User: The target is an archaeal ribosomal protein eL8/eL30/eS12/Gadd45 domain-containing protein.

Target sequence: MAKKKDVGEELKVLRQKVQDGKAIVGKERVLKQLKSGTLSKVFLSSNCPEKVKEDIQYYAQLAKIPVIELEQNNVELGLFCKKNYFISVVGSIGE

Starting nanobody, numbered sequentially: EVQLVESGGGLVQAGGSLRLSCVASGISVEDSILAWYRQPPGNERDWVATIGEDRIYYADSVKGRFTVSRDNAKNTLYLQMNSLEPEDTATYYCWDVEEYIWGQGTLVTVSS

Structure prediction before any mutation:
Amino acid sequence: MAKKKDVGEELKVLRQKVQDGKAIVGKERVLKQLKSGTLSKVFLSSNCPEKVKEDIQYYAQLAKIPVIELEQNNVELGLFCKKNYFISVVGSIGE
Amino acid sequence: EVQLVESGGGLVQAGGSLRLSCVASGISVEDSILAWYRQPPGNERDWVATIGEDRIYYADSVKGRFTVSRDNAKNTLYLQMNSLEPEDTATYYCWDVEEYIWGQGTLVTVSS
């Protein structure tokens, strides 16, 4: 059973990265950045498609980048990142 | 501290209407991303609707029947539920998407 407090703290980290302009949005861009080693974390929406989640987790494991599965769905994650489109994958840059 | 308190649930006949309230403290409903979720008995929580700064999104199962609105003066989020069906029976929760805060829930029972 996932702890809601832990997910809430990771969401605060993501909020800070969005405010700092250090959030990378979208599966293709996140995968590219995982290969370059510039990401610190990856965040997935609660309704991220299973195939997308598997690809992200595979490359994140190779890059030793943590993957956080949020309880927010892709609508909510899009709003959180201040976009008017839906987002299933977000990566953060920096420490 | 942020708190969300849902109310307005009850027993209603199919085809009826009900308005749920979510009174917020510690945040401004005008400036927050807020959501309604519901948990049918014995099932997982289902997304109902999310209201952001300038857009409201609804699940397909409730679109056209449910309406989300805000009353900034009362710092309250509303869910107007029309044309209720037995499948709408659930505990309804208000949720602050950014603060990761849930309310305690209010039970809606729709009888056939």

Advisor: All structures and binding changes here are computed predictions, not observations.

User: The first round changes the binder's Ile33 to Val and Val97 to Ser. Ile33, in CDR1, rests on target Leu79. Val97, in CDR3, lies against target Gln72 and Glu76, its backbone hydrogen-bonded to Gln72. Does this raise predicted binding?

Advisor: It doesn't; it lowers it sharply, leaving no reliable binding arrangement. Both changes remove nonpolar surface, which may loosen the fit, but their effects can't be separated.

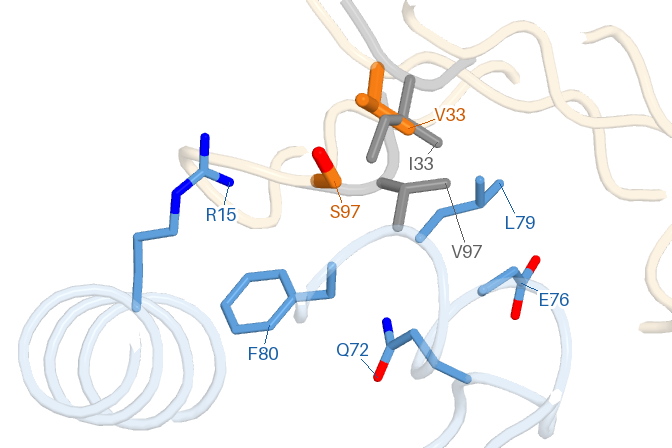
Val97 to Ser and Ile33 to Val, with old side chains gray, new ones orange, and target Arg15, Gln72, Glu76, Leu79 and Phe80 blue. The close-ups each come from a single predicted structure, whose polar contacts are dashed; some don't hold up in repeat predictions, and the text doesn't count them.

User: Trp95, in CDR3, covers target Glu71, Gln72 and Glu76. What is the expected effect of Trp95 to His?

Advisor: Essentially none, so it isn't kept. His95 hydrogen-bonds to target Gln72, while Val97 loses its backbone bond there. The binder's Trp47 and Tyr100 also reach target Asn73 and Leu11, respectively. Gains and losses probably cancel.

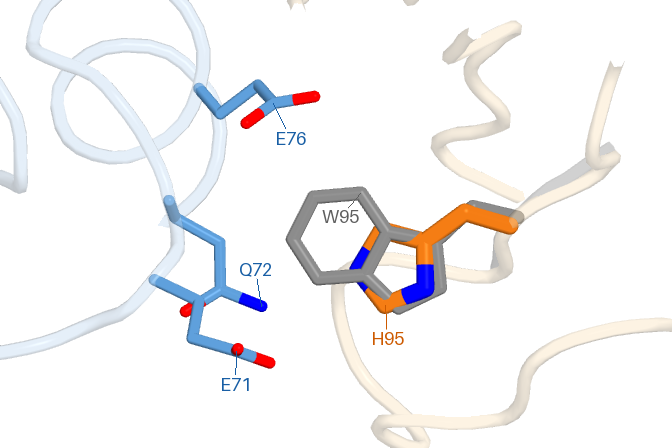
Trp95 to His beside target Glu71, Gln72 and Glu76.

User: Thr50, in CDR2, touches and hydrogen-bonds to target Glu76. How does Thr50 to Ser alter recognition?

Advisor: Predicted recognition is unchanged, and Thr50 stays. Serine keeps both interactions, suggesting the hydroxyl matters more than the methyl. A new salt bridge between binder Glu99 and target Lys12 brings no net gain.

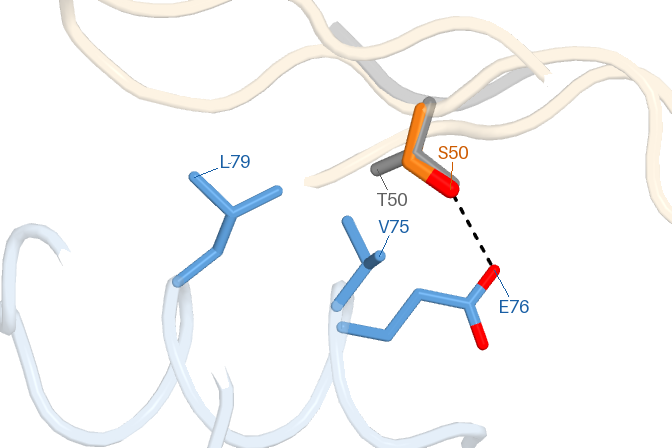
Thr50 to Ser near target Val75, Glu76 and Leu79.

User: Val97 sits against target Gln72 and Glu76. Tyr100, in CDR3, spans target Lys4, Val7, Gly8 and Glu71, hydrogen-bonding to the last. With Val97 to Ser and Tyr100 to Asp, do we lose affinity?

Advisor: Yes, predicted affinity falls steeply, and no convincing complex forms. Aspartate could repel target Glu71, but Val97 to Ser has now featured in both large losses and could equally be responsible.

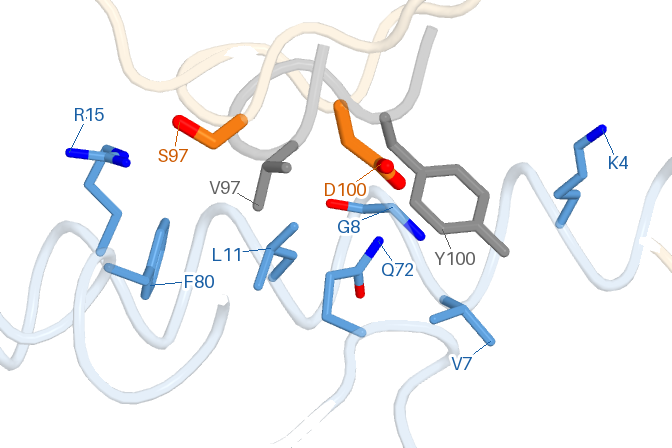
Tyr100 to Asp and Val97 to Ser, with target residues including Lys4, Val7, Gly8, Gln72 and Phe80.

User: Ile33 contacts target Leu79, and Tyr100 reaches from target Lys4 to Glu71. Do Ile33 to Leu and Tyr100 to Glu reduce affinity?

Advisor: Yes, predicted affinity drops greatly, without a dependable placement for the binder. An acid near target Glu71 is again suspect, though leucine's different branching might also fit poorly against Leu79.

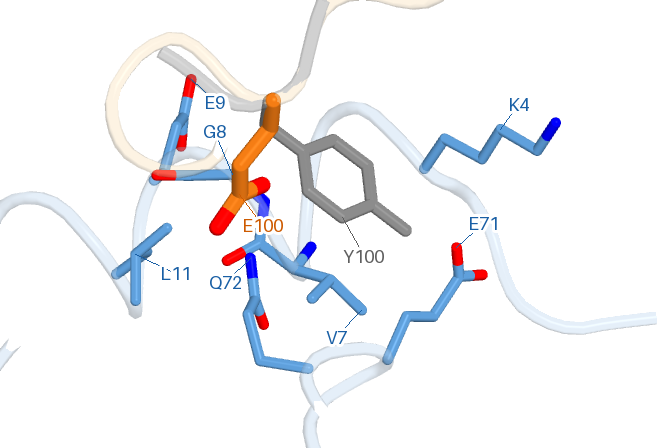
Tyr100 to Glu, overlaid on the earlier design's pose, with target residues including Lys4, Glu9 and Glu71.

User: Tyr57, in CDR2, lies on target Val75, Leu79 and Phe86. If we swap in Tyr57 to Asn, does the binder hold on any differently?

Advisor: Not really; the modelled hold is much as before. Asn57 still meets target Val75 and Phe86 but loses Leu79, so this hydrophobic patch apparently doesn't require a large ring here. The change isn't kept.

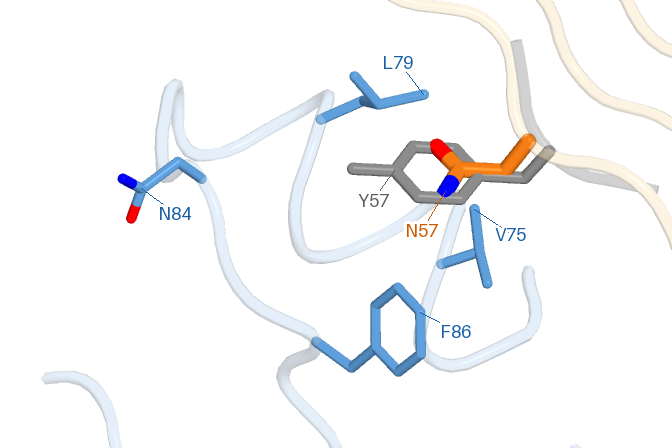
Tyr57 to Asn beside target Val75, Leu79, Asn84 and Phe86.

User: At that same patch, say whether Tyr57 to His raises binding.

Advisor: It doesn't; predicted binding is flat. The smaller ring retains all three target contacts, probably doing much the same job. The starting sequence remains the best design so far.

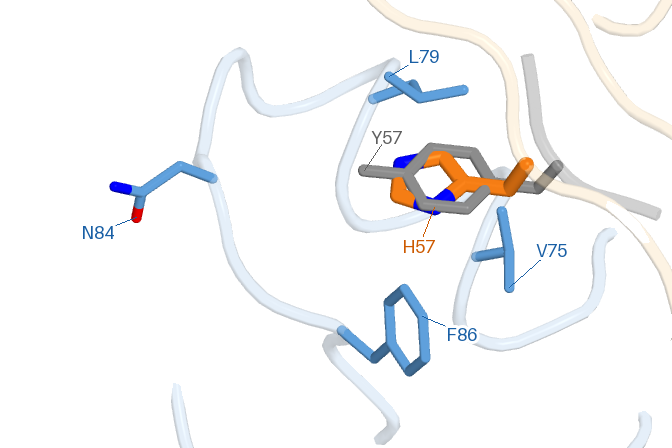
Tyr57 to His beside target Val75, Leu79, Asn84 and Phe86.

User: Val97 touches target Gln72 and Glu76, with its backbone bond to Gln72. What is the expected effect of Val97 to Ile?

Advisor: It is expected to enhance binding greatly, making this the best design so far. Ile97 preserves those interactions and also reaches target Phe80. Isoleucine branches near the backbone like valine, so it likely maintains the loop's shape while its extra carbon fills space beside the aromatic ring.

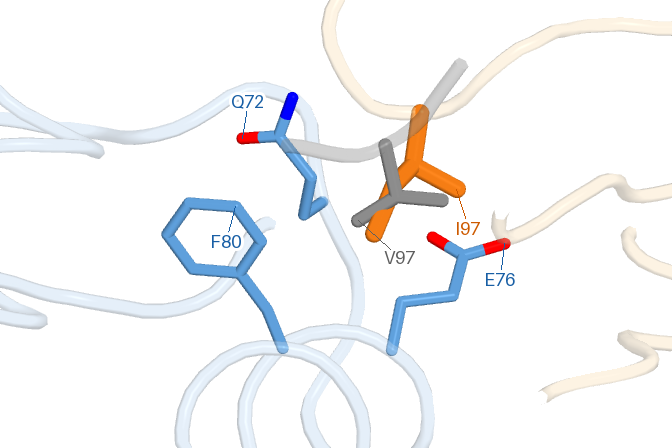
Val97 to Ile with target Gln72, Glu76 and Phe80.

User: With Ile97 carried forward, consider Ser28 in CDR1, which has no consistent contact with the target. How does Ser28 to Thr alter recognition?

Advisor: Modelled recognition is unchanged. Thr28 makes no lasting contact either, so its added methyl presumably has nothing to engage. Ser28 stays.

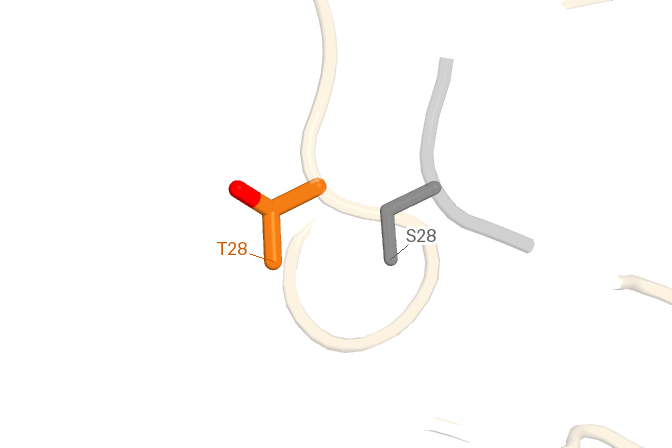
Ser28 to Thr, with no target residue close enough to show.

User: In CDR2, Arg55 touches target Asn84, and Tyr57 covers target Val75, Leu79 and Phe86. With Arg55 to Lys and Tyr57 to Pro, do we lose affinity?

Advisor: Yes, predicted affinity falls heavily, and no credible complex emerges. Since position 57 accepts asparagine and histidine, losing tyrosine seems an insufficient explanation. Proline may distort the backbone, although the lysine could contribute.

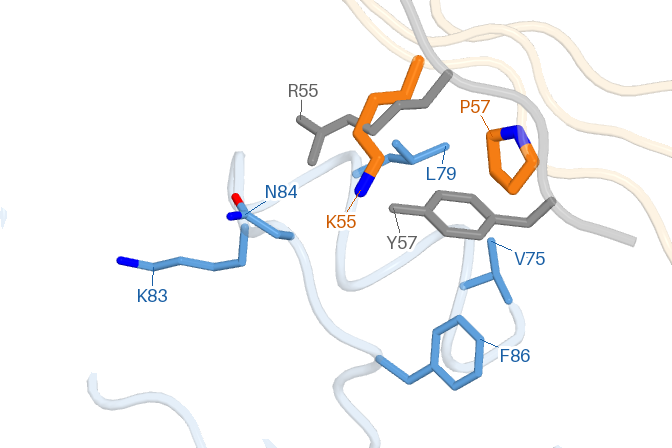
Tyr57 to Pro and Arg55 to Lys near target Val75, Leu79, Lys83, Asn84 and Phe86.

User: Gly52, in CDR2, grazes target Leu79, while Ile97 fits against target Gln72, Glu76 and Phe80. Do Gly52 to Pro and Ile97 to Arg reduce affinity?

Advisor: Yes, predicted affinity is far lower, and the binder's position becomes uncertain. Arginine may be too long and polar for the space beside target Phe80, and proline may strain CDR2. Either could account for it.

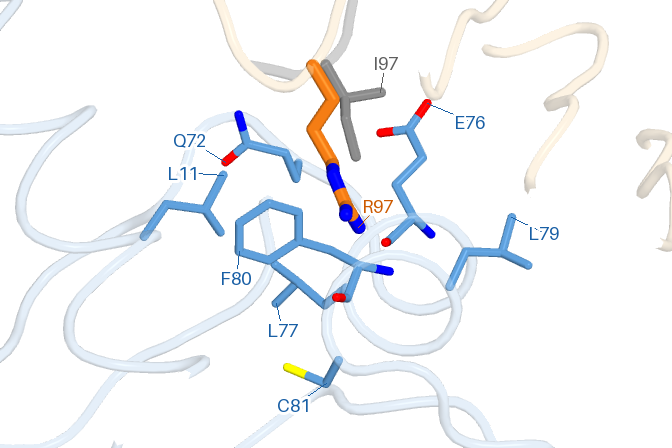
Ile97 to Arg, overlaid on the earlier design's pose, with target residues including Gln72, Glu76 and Phe80.

User: Ile33 now touches both target Leu79 and Phe80, and Ile101, in CDR3, just brushes target Lys4. With Ile33 to Ser and Ile101 to Pro, does the binder hold on any differently?

Advisor: Yes, it is predicted to lose much of its hold, with no trustworthy arrangement. Serine would cover those hydrophobic target residues poorly, while proline could bend CDR3. The pair doesn't reveal which matters more.

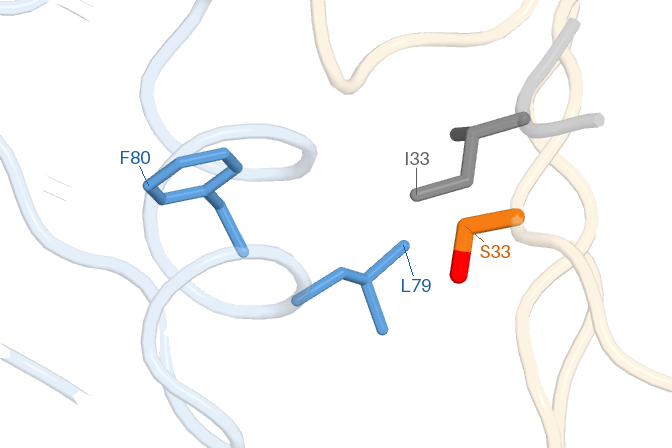
Ile33 to Ser beside target Leu79 and Phe80.

User: In CDR3, Glu98 lies against target Phe80, and Tyr100 against target Lys4, Val7, Gly8 and Glu71. Say whether Glu98 to Trp and Tyr100 to Ile raise binding.

Advisor: They don't; they lower predicted binding considerably. Trp98 touches target Arg15 and Phe80, while Ile100 retains only Lys4. The binder's Ile33 also loses target Phe80, and Thr50 loses Leu79. The bulky tryptophan may displace the binder, and isoleucine cannot hydrogen-bond to Glu71 through its side chain, but neither change is isolated.

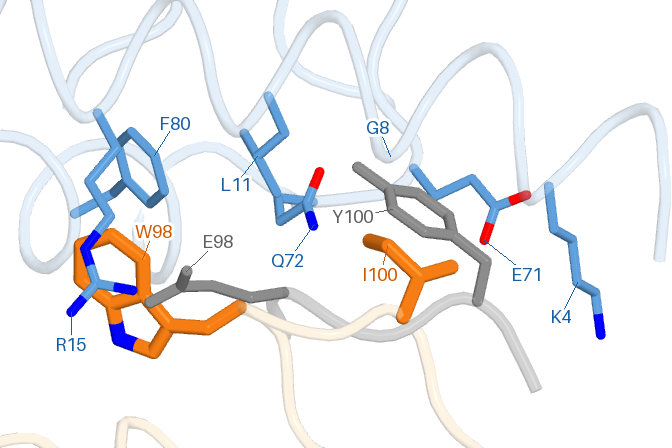
Tyr100 to Ile and Glu98 to Trp, with the old binder overlaid on the new pose and target residues including Lys4, Arg15, Glu71 and Phe80.

User: Tyr100 covers those same four target residues, currently without a hydrogen bond to Glu71, and Ile101 skims target Lys4. What is the expected effect of Tyr100 to His and Ile101 to Glu?

Advisor: They are expected to enhance binding, and both enter the best design so far. His100 touches target Lys4 and hydrogen-bonds to Glu71, while Glu101 has no persistent target contact. Histidine can donate a bond to that acid, unlike the aspartate, glutamate and isoleucine side chains. That may explain the gain, though Glu101 could contribute indirectly.

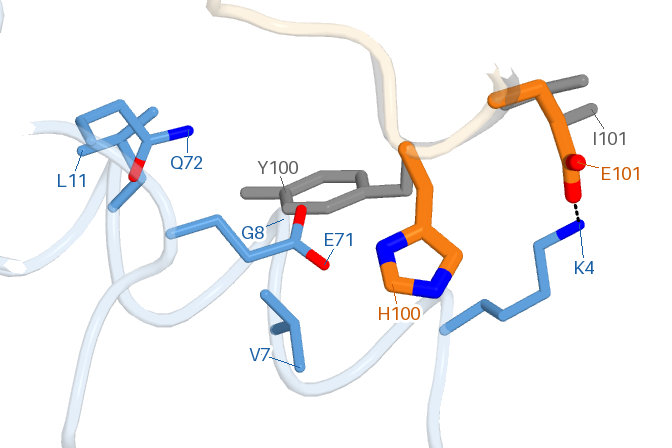
Tyr100 to His and Ile101 to Glu, with target residues including Lys4, Val7, Gly8 and Glu71.

User: Ile97 meets target Gln72, Glu76 and Phe80, and Glu98 also touches Phe80. How do Ile97 to Phe and Glu98 to Asp alter recognition?

Advisor: Predicted recognition worsens markedly, with no well-defined complex. Phenylalanine may overfill a space suited to isoleucine, and the shorter aspartate may fall short of target Phe80. Their separate effects are unknown.

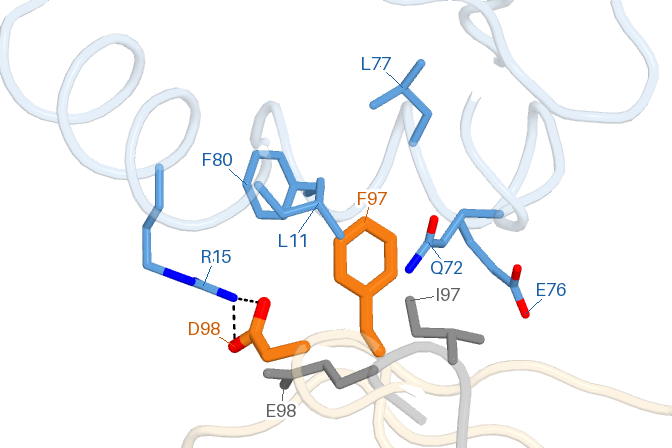
Ile97 to Phe and Glu98 to Asp, with target residues including Arg15, Gln72, Glu76 and Phe80.

User: Ile33 rests on target Leu79 and Phe80, and Arg55 on target Asn84. With Ile33 to Leu and Arg55 to Pro, do we lose affinity?

Advisor: Yes, predicted affinity falls substantially. Leu33 keeps target Leu79 but misses Phe80, and Pro55 leaves Asn84 and only grazes Leu79. The lost contacts or a stiffened CDR2 could be responsible, so neither change is kept.

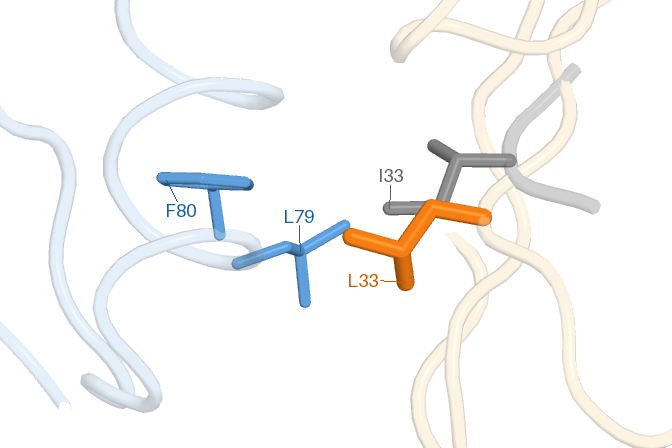
Ile33 to Leu beside target Leu79 and Phe80.

User: Which design is best overall, and what does this target want from a binder?

Advisor: The best combines Val97 to Ile, Tyr100 to His and Ile101 to Glu. It is predicted to bind far better than the start, with moderate confidence in the modelled interface.

Final sequence: EVQLVESGGGLVQAGGSLRLSCVASGISVEDSILAWYRQPPGNERDWVATIGEDRIYYADSVKGRFTVSRDNAKNTLYLQMNSLEPEDTATYYCWDIEEHEWGQGTLVTVSS

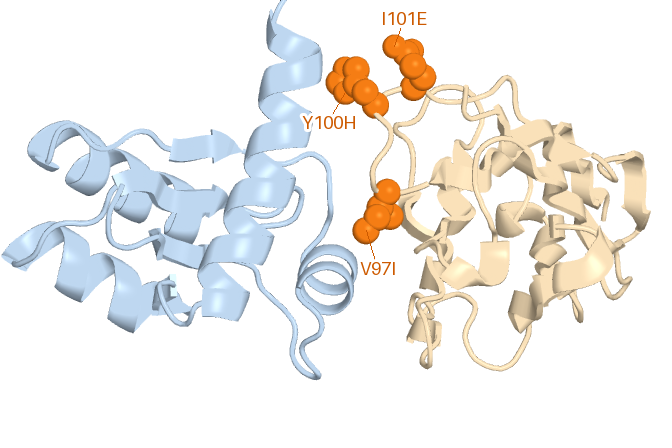
The final complex, with the target pale blue, the binder pale orange and changed side chains as orange spheres.

The predictions favor close packing along the target helix bearing Val75, Glu76, Leu79 and Phe80, with hydrogen bonds to its acid and the neighboring loop. The clearest preference is a medium, branched hydrophobic residue at binder position 97, where isoleucine reaches target Phe80 and keeps the backbone bond to Gln72. The binder's Ile33 covers target Leu79 and Phe80, Glu98 adjoins Phe80, Trp47 meets Val75, and Arg55 touches Asn84.

The hydroxyls of binder Tyr37 and Thr50 suit target Glu76, and serine also serves at 50. Histidine at 100, tested together with Glu101, supplies a partner for target Glu71. Binder position 57 tolerates histidine or asparagine, and 95 tolerates histidine.

The predictions disfavor replacing Ile33 or Glu98, putting serine, arginine or phenylalanine at 97, placing an acid or isoleucine at 100, and adding prolines to CDR2 or CDR3. All those warnings come from paired changes, so each is provisional for the individual residue.